A surface of helices and loops that mixes greasy, polar and charged side chains poses a chemical problem: a binder must cover nonpolar groups while replacing the hydrogen bonds that buried polar groups once made with water. Here the target is a DoxX family protein from an unclassified Rothia, possibly just one domain of it, and the binder is an antibody Fv. All structures and binding effects below are computed estimates that only experiment could confirm.

Target sequence: MILSQLASRTALASIFLLGGKSQVENAEYIGGAVSSVAKKYNLLVEGTQVAKLSGITMATLGTTLALGLAPRTSAVVLAGMLVPTTVIGHPFWSMEDGAEKTNHTISAIKNLSIIGGLLHLATKK

Starting design: VH: QVQLQQSGAELVRPGTSVKVSCKASGYTFTDYQMEWIKQRPGQGLEWIGVINPRTNKINYNEKFRVKATLTADKSSSTAYMQLSSLTSDDSAVYFCARQQIQYWGQGTLVTVSA VL: DIVMTQAAPSVPVTPGESVSISCRSSKSLWWWWWWWLSFWFLQRPGQSPQVLIYRTTNRNSGVPDRFSGSGSGTAFTLRISRVEAEDVGVYYCMQPKQPKQTFGSGTRLEIK

Computed backbone of the complex, before any changes:
């Protein structure tokens, strides 16, 4: 396939490969946070399994995106997964002004840029 | 309200075993891992290990793998830590804490004396 | 193992001043797109540790807003503005990454 398309898919996939791996490795810890958040919305989930499954999904879809195997589907699902990740991880709207709020805002904007790239890839033709 | 109630202080002899309990209330016991932490008098905090009460998966600090045995009883919402072959170095306050480590028990003093 | 280092064993402070307590980790605690990974605790004399800051920047319920957490990568800071007498105690940082969670050695806050 064209080298620029491979580079673009690989660049977009990279955070999901590394993030997915890290999430699987820390699933028991992350699972407690997942269960806590889910209960606020009246959802009963096994948080450790949710964290493992989503981590595996991110790593798998990152791989398929990079290889160009069902890249549109991979891009849509990964973009959808990044939305709650950003809301939970970078809640800048609830932070006091300062360097920390700025850092979280920048991180959220970076995630939005990744989502934009994924959606562009999914809708391109 | 989340509460972790630990068993009372223990005075024990060297070479024996002791079992410390940690009864959880105010949340679903099986949704969170339970950690155990050691603090010797005037010293810092030392992580012993963690148990997942849903699966009984345990991760031990290697320093404590032989010393400590973690268990959990889902029916009573109680985590246990057994310390074996006690020596004076095991004299400490032992805490349970719910992961995400936002809630701690009150501590159980274990004193090992001849 | 991830070593958590608090280089200062104690920090003297005058009531009403601001102070910062530092913690470094031997590996990045940044969760590539999350920042979940450092905690701050206060242990007052004779008490259990209490959580002040979870996941680097979030104040625990009931913690005054004069406490704030910050940091990224391997460097983390707890800032206490307008220090009060009740803030005396030992402050610990902690990282929760498996397989072994670790604590810093503690920094004692002392009133001058």
């Amino acid at each position: 396939m064209i080298l620029s398309q491979l580079a673009s898919r690989t660049a977009l996939a990279s955070i999901f490969l590394l993030g997915g791996k890290s999430q699987v490795e820390n699933a028991e810890y992350i699972g407690g946070a997942v269960s806590s958040v889910a209960k606020k919305y009246n959802l009963l989930v096994e948080g450790t399994q949710v964290a493992k499954l989503s981590g595996i999904t991110m790593a798998t879809l990152g791989t398929t995106l990079a290889l160009g195997l069902a890249p549109r589907t991979s891009a849509v699902v990964l973009a959808g997964m990044l939305v709650p990740t950003t809301v939970i991880g970078h809640p800048f709207w609830s932070m006091e002004d300062g360097a920390e709020k700025t850092n979280h805002t920048i991180s959220a904007i970076k995630n939005l840029s990744i989502i934009g790239g994924l959606l562009h890839l999914a809708t391109k033709k | 309200q989340v509460q972790l109630q630990q068993s009372g202080a223990e005075l024990v002899r060297p070479g024996t075993s002791v079992k410390v309990s940690c009864k959880a209330s105010g949340y679903t016991f099986t949704d969170y891992q339970m950690e155990w932490i050691k603090q010797r008098p005037g010293q810092g905090l030392e992580w012993i290990g963690v148990i997942n009460p849903r699966t009984n998966k345990i991760n031990y600090n290697e320093k404590f793998r032989v010393k400590a045995t973690l268990t959990a009883d889902k029916s009573s919402s109680t985590a246990y830590m057994q310390l074996s072959s006690l020596t004076s170095d095991d004299s400490a306050v032992y805490f349970c804490a719910r992961q995400q480590i936002q809630y701690w028990g009150q501590g159980t003093l274990v004193t090992v004396s001849a | 193992d991830i070593v958590m280092t608090q280089a200062a064993p104690s920090v003297p402070v005058t009531p009403g001043e601001s102070v910062s307590i530092s913690c470094r980790s031997s590996k990045s605690l940044w969760w590539w797109w999350w920042w979940w990974l450092s905690f701050w605790f206060l242990q007052r004399p004779g008490q259990s540790p209490q959580v002040l800051i979870y996941r680097t920047t979030n104040r625990n319920s009931g913690v005054p807003d004069r406490f704030s957490g910050s940091g990224s990568g391997t460097a983390f800071t707890l800032r206490i503005s307008r220090v009060e007498a009740e803030d005396v105690g030992v402050y610990y940082c902690m990282q929760p990454k498996q397989p072994k969670q670790t604590f810093g050695s503690g920094t004692r806050l002392e009133i001058k």

Numbering runs sequentially along each chain rather than by an antibody scheme. Binder residues are marked VH or VL, and unmarked residues belong to the target.

Problem. The starting design, our running best, has no reliably modelled placement on the target, so VH Lys57 in CDR-H2 has no assignable contacts. Is VH K57H predicted to give the target a stronger partner?

Solution. No, an equivalent one. The placement stays uncertain, leaving no contacts to interpret, and the replacement is dropped.

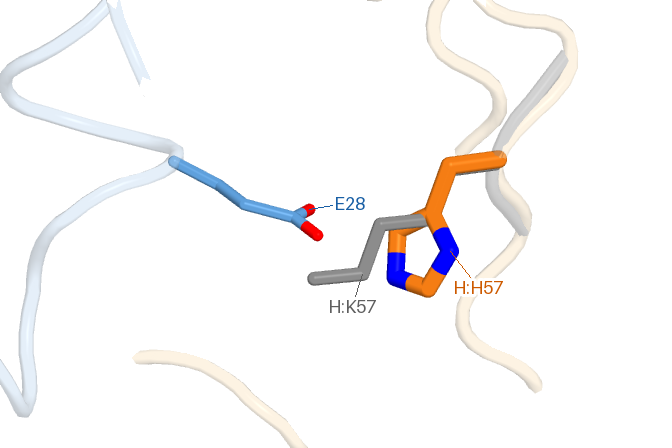
VH K57H near Glu28 in an overlay, with the old side chain gray, the new one orange and target residues blue. Here and below, any dashes link polar atoms that lie close in one sampled model; the discussion ignores those that don't recur across predictions.

Problem. VH Gln99 in CDR-H3 likewise has no known partners. Is VH Q99K a predicted improvement on the running best?

Solution. No, a step backward. A neutral amide becomes a positive charge, but without a dependable model of either complex, contacts cannot explain the loss. VH Gln99 stays.

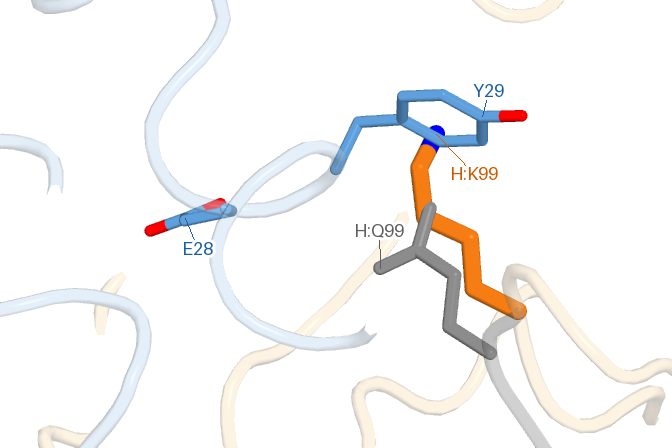
VH Q99K with Glu28 and Tyr29.

Problem. VL Trp33 sits in a run of tryptophans in CDR-L1, its contacts also undefined. Is complex formation predicted to be favoured or disfavoured by VL W33N?

Solution. Strongly favoured, and this candidate becomes the running best. A well-defined complex emerges, in which VL Asn33 rests against Thr85 and hydrogen-bonds to that residue's backbone and to Asn111, while its own backbone bonds to His90. A small amide, able to both donate and accept hydrogen bonds, probably suits this polar spot better than a bulky indole.

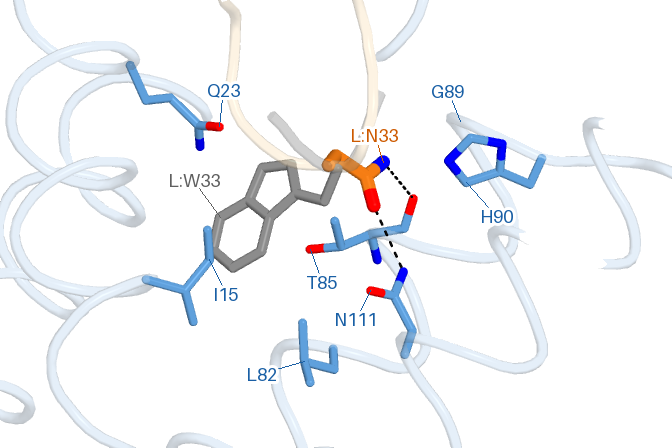
VL W33N with Ile15, Gln23, Leu82, Thr85, Gly89, His90 and Asn111.

Problem. VH Asp31 in CDR-H1 touches Ser35 and forms a salt bridge with Lys39. VL Leu37 in CDR-L1 lies against Tyr29, and VL Lys97 in CDR-L3 grazes Asn26. Should we expect a stronger partner from VH D31S + VL L37W + VL K97H?

Solution. No, a much weaker one, whose placement is uncertain. Losing the salt bridge or crowding Tyr29 could be responsible, but the effects cannot be separated. None is kept.

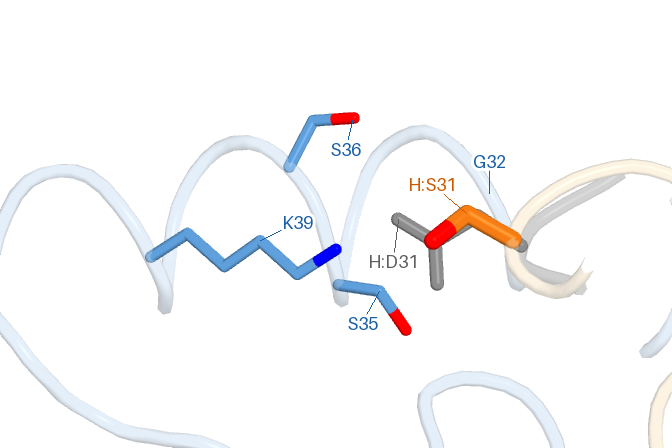
VH D31S in an overlay, with Gly32, Ser35, Ser36 and Lys39.

Problem. VH Asp31 pairs with Lys39, VL Asn33 bonds to Thr85, His90 and Asn111, and the backbone of VL Gln98 in CDR-L3 bonds to Asn26. Does VH D31L + VL N33W + VL Q98N improve on the running best in the prediction?

Solution. No, it is a large step backward and is discarded. The binder shifts. VH Leu31 reaches Leu44, Val45 and Glu46, VL Asn98 only brushes Asn26, and VL Trp33 settles among Ile15, Phe16, Gly19, Met58, Leu82 and Thr85. That looks attractive, but the hydrogen bonds to Thr85 and Asn111 vanish, and VL Trp30 loses Ile15 and Leu18. Restoring tryptophan is the likeliest culprit, given the earlier gain from removing it alone.

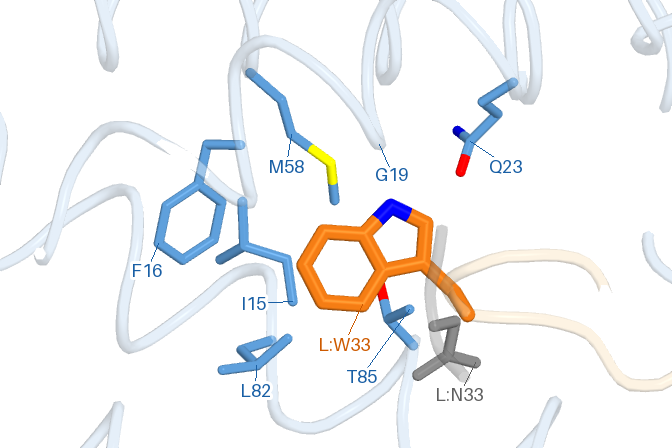
VL N33W with Ile15, Phe16, Gly19, Gln23, Met58, Leu82 and Thr85.

Problem. VH Tyr32 in CDR-H1 covers Gly32 and hydrogen-bonds to Ser36. VL Phe39 in CDR-L1 presses against Tyr29, which VL Arg55 in CDR-L2 just reaches. Does the model favour or disfavour complex formation after VH Y32R + VL F39L + VL R55G?

Solution. It is heavily disfavoured, with no dependable placement, and the running best stands. Glycine leaves a flat spot on a helix that suits a ring, so losing the tyrosine may matter, as may thinning the cover around Tyr29.

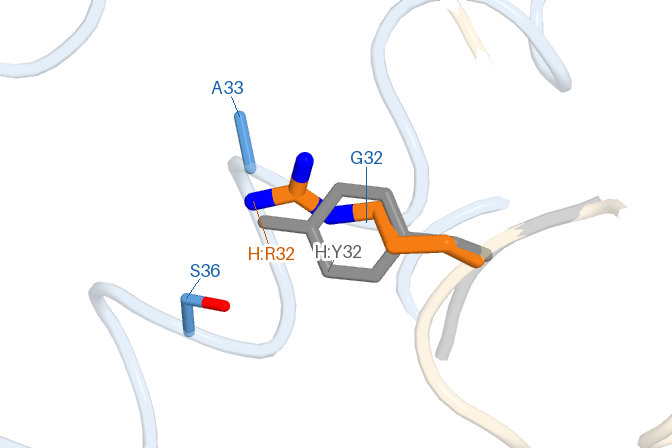
VH Y32R in an overlay, with Gly32, Ala33 and Ser36.

Problem. VH Asn52 in CDR-H2 skims Thr48, and VL Leu37 meets Tyr29. VL Asn58 in CDR-L2 lies against Glu100 and hydrogen-bonds to His104. Is VH N52E + VL L37E + VL N58S predicted to make a stronger partner?

Solution. No, a far weaker one that cannot be placed reliably, so it is set aside. The new carboxylates may be unwelcome on a face bearing several glutamates, and serine may fall short of His104.

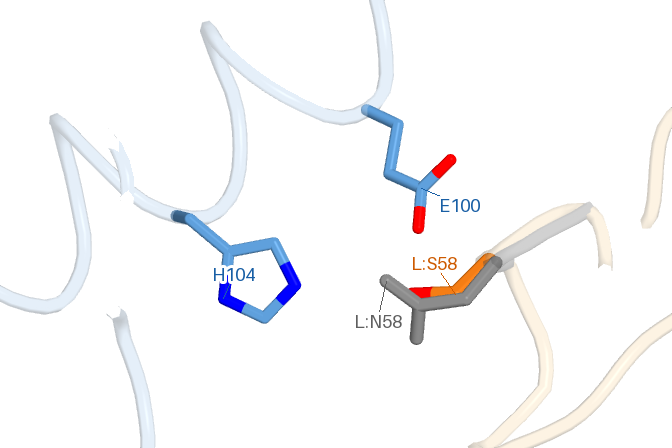
VL N58S in an overlay, with Glu100 and His104.

Problem. VL Thr57 in CDR-L2 makes only glancing contact with Asn103. Is VL T57S an expected improvement?

Solution. No, roughly equal, and the running best is unchanged. VL Ser57 lightly touches Glu100 and Asn103, suggesting that the lost methyl group does little at this edge.

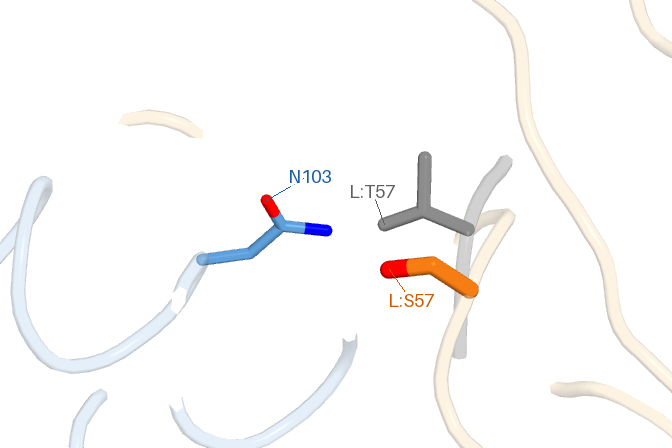
VL T57S with Asn103.

Problem. VL Leu37 contacts Tyr29, VL Asn58 contacts Glu100 and His104, and VL Tyr54 in the framework has no consistent target partner. Is predicted complex formation favoured or disfavoured by VL L37W + Y54H + N58H?

Solution. Sharply disfavoured, and not carried forward. The placement becomes uncertain, as in every candidate so far that replaces VL Leu37. This hints that its size and nonpolar character suit Tyr29, although it has never been changed alone.

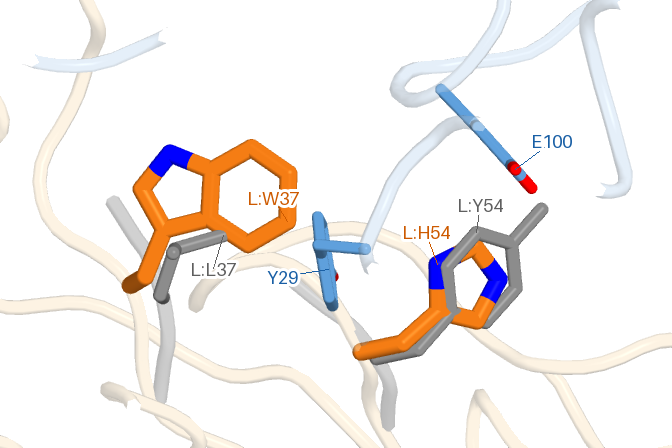
VL L37W + Y54H in an overlay, with Tyr29 and Glu100.

Problem. VH Asp31 still touches Ser35 and pairs with Lys39. Does VH D31I give the target a stronger partner in the model?

Solution. Yes, a stronger partner, and the new running best. VH Ile31 gives up the salt bridge and leans on Leu44 in a target loop. Hydrogen bonds form from VH Gln33 to Thr48 and from VH Asn59 to Glu28, while VH Thr28 loses its bond to Lys39. Covering nonpolar surface plausibly pays better than an ion pair competing with water. VH Leu31 reached the same loop earlier, where the accompanying replacements may have masked any benefit.

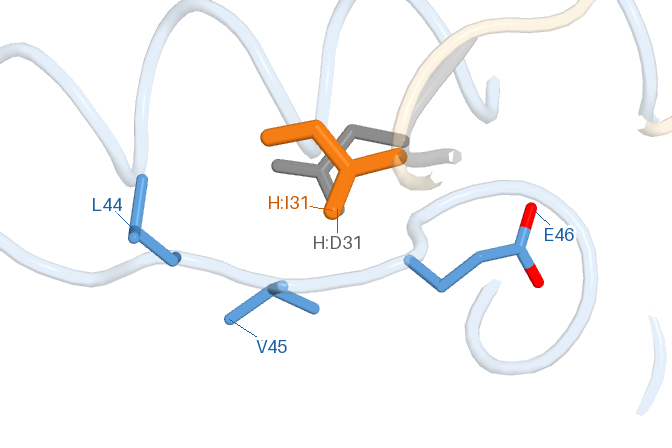
VH D31I in an overlay, with Leu44, Val45 and Glu46.

Problem. VH Tyr32 now rests on Ser35, VH Arg98 in CDR-H3 grazes Ser36, and VL Phe39 lies against Tyr29. Is VH Y32L + VH R98L + VL F39L predicted to improve on the running best?

Solution. No, a step backward, so none is retained. VH Leu32 and VL Leu39 scarcely reach Gly32 and Tyr29 respectively, and VH Leu98 makes no lasting contact. Hydrogen bonds appear elsewhere, but VH Gln99 loses Glu28 and Gly32. Leucine probably fills these spaces less well than the rings do.

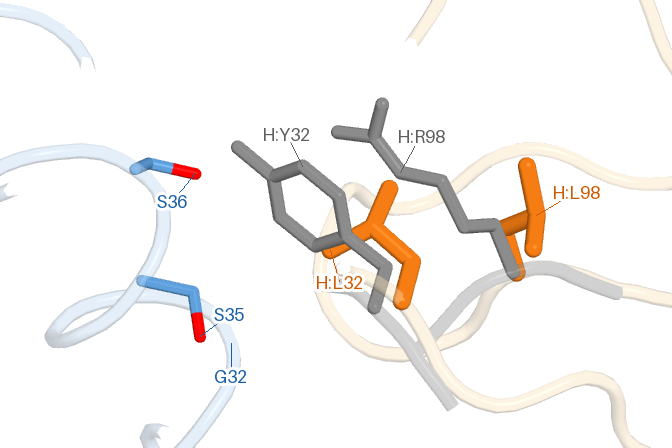
VH Y32L + R98L with Gly32, Ser35 and Ser36.

Problem. VH Gln99 lies over Gly32 and hydrogen-bonds to Thr48 and the Glu28 backbone. VL Leu37 touches Asn26 and Tyr29, and VL Gln98 touches Glu28. Is complex formation expected to be favoured or disfavoured by VH Q99T + VL L37N + VL Q98Y?

Solution. Strongly disfavoured, with no trustworthy placement, and the running best holds. Threonine is probably too short to span the glutamine's partners, and asparagine offers Tyr29 less nonpolar surface, though neither is tested alone.

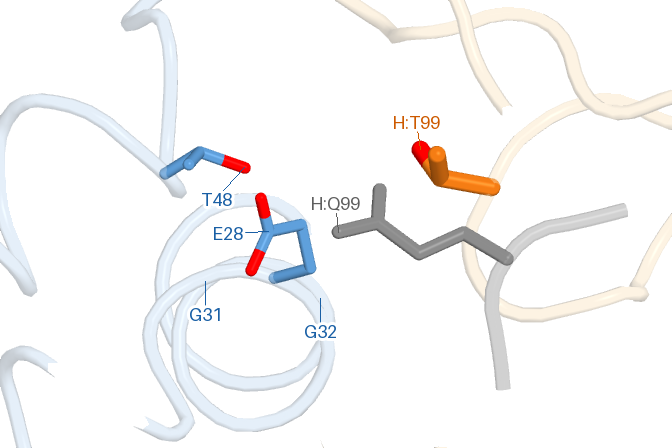
VH Q99T with Glu28, Gly31, Gly32 and Thr48.

Problem. VH Glu35 in CDR-H1 has no steady target contact, VL Thr57 brushes Glu100, and VL Pro96 in CDR-L3 sits against Tyr29. Is VH E35Y + VL T57S + VL P96M a stronger predicted partner?

Solution. Yes, and all three enter the running best. VH Tyr35 hydrogen-bonds to Glu28, which VH Asn59 releases. VL Met96 keeps the Tyr29 contact, the backbones of VL Met96 and VL Lys97 bond to Asn26, and VL Trp35 joins the cluster around Tyr29. Replacing an acid with a donor near Glu28 may help, as may removing proline's backbone constraint. VL Ser57 still only brushes Glu100 and made little difference alone, so the other two likely account for the gain, in unknown shares.

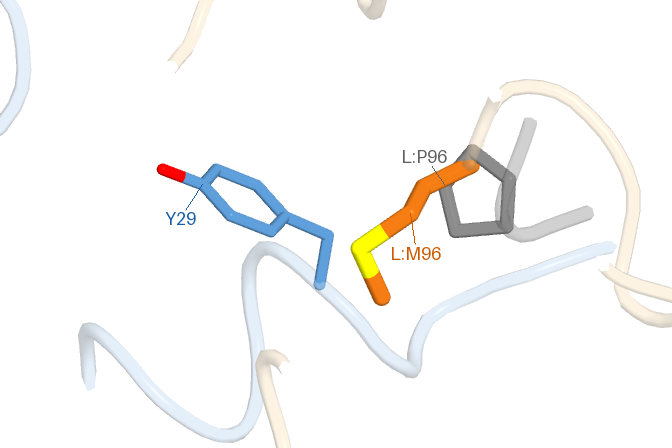
VL P96M with Tyr29.

Problem. VL Lys97 bonds to Asn26 through its backbone. Is VL K97Y a predicted improvement?

Solution. No, a large step backward, and the lysine stays. VL Tyr97 hydrogen-bonds to Glu25 and touches Asn26, but the backbone bond disappears. VL Pro99 also loses Asn26, VL Arg55 loses its bond to Tyr29, and VH Asn52 loses close contact with Glu46. The ring may unsettle the wider fit, and removing a positive charge near Glu25 could add to the cost.

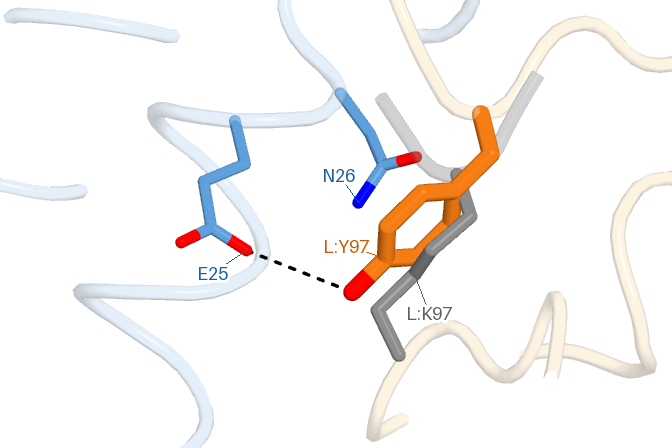
VL K97Y with Glu25 and Asn26.

Problem. VH Arg54 in CDR-H2 lies along Glu46, VL Phe39 meets Tyr29, and VL Asn58 touches Glu100 and bonds to His104. Does the prediction favour or disfavour complex formation with VH R54S + VL F39L + VL N58Q?

Solution. It is greatly disfavoured, and the candidate is dropped. VH Ser54 hardly reaches Glu46, VL Leu39 no longer holds Tyr29, and VL Gln58 only skims its partners. Loosening these separate patches together probably explains the loss. Even a retained amide does not preserve the His104 bond here.

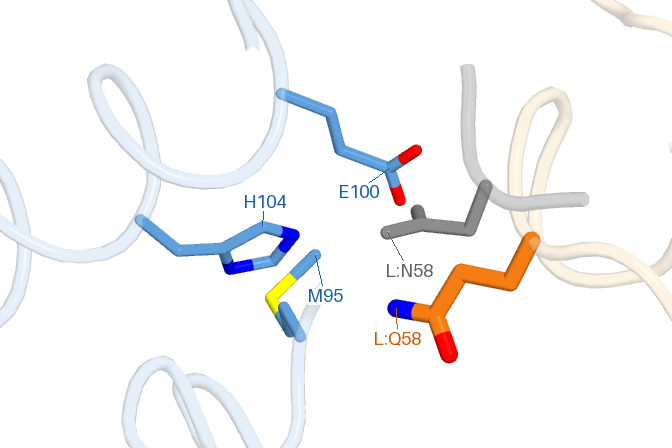
VL N58Q with Met95, Glu100 and His104.

Problem. VH Ile31 nestles against Leu44 and Val45, and its backbone bonds to Ser35. Should VH I31S be expected to give the target a stronger partner?

Solution. No, a much weaker one, so the isoleucine remains. VH Ser31 merely grazes Gly32, Ser35 and Ser36. VH Thr28 loses Leu44, VH Tyr32 loses Ser35 and VH Gln33 loses Thr48, which a new salt bridge between VH Arg54 and Glu46 does not offset. This single replacement supports the inference that nonpolar bulk anchors CDR-H1 to the target loop.

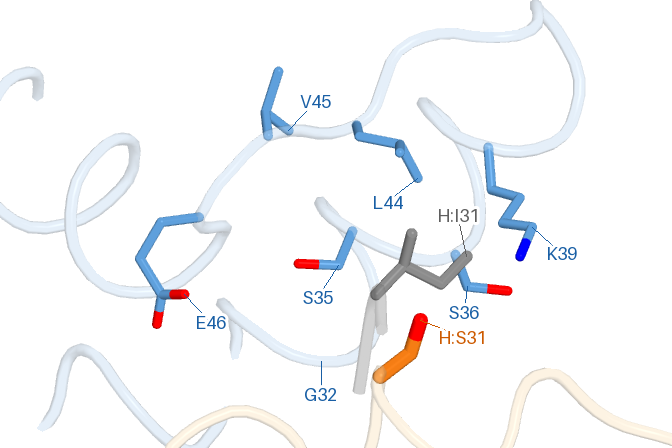
VH I31S with Gly32, Ser35, Ser36, Lys39, Leu44, Val45 and Glu46.

The overall best carries VH D31I + E35Y and VL W33N + T57S + P96M. It is predicted to bind far better than the start, with a confidently modelled interface.

Final design: VH: QVQLQQSGAELVRPGTSVKVSCKASGYTFTIYQMYWIKQRPGQGLEWIGVINPRTNKINYNEKFRVKATLTADKSSSTAYMQLSSLTSDDSAVYFCARQQIQYWGQGTLVTVSA VL: DIVMTQAAPSVPVTPGESVSISCRSSKSLWWWNWWWLSFWFLQRPGQSPQVLIYRTSNRNSGVPDRFSGSGSGTAFTLRISRVEAEDVGVYYCMQMKQPKQTFGSGTRLEIK

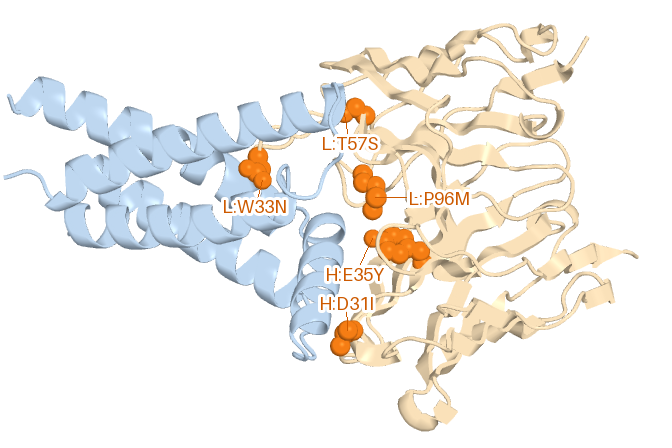
The final complex, with the target pale blue, the binder pale orange and side chains that differ from the start as orange spheres.

For this target, the predictions most clearly favour a small amide at VL position 33, bonding to Thr85 and Asn111, and a nonpolar side chain such as isoleucine at VH position 31, against Leu44 and Val45. The CDR-L1 tryptophans flanking VL Asn33 spread over the helices, with VL Trp30 and VL Trp32 covering the greasy patch around Ile15, although their contributions are untested.

Evidence mostly from combined replacements favours enclosing Tyr29 with VL Leu37, VL Phe39, VL Arg55 and VL Met96, and keeping the ring of VH Tyr32 over Gly32 and Ser35. It also points to polar groups of suitable reach: VH Tyr35 for Glu28, VH Gln99 for Thr48 and the Glu28 backbone, and VL Asn58 for His104.

The predictions argue against tryptophan at VL position 33, serine at VH position 31, lysine at VH position 99 and tyrosine at VL position 97, where the CDR-L3 backbone meets Asn26. More tentatively, they discourage trading the interface's aromatic rings for leucine or gaining a new contact at the expense of those around it.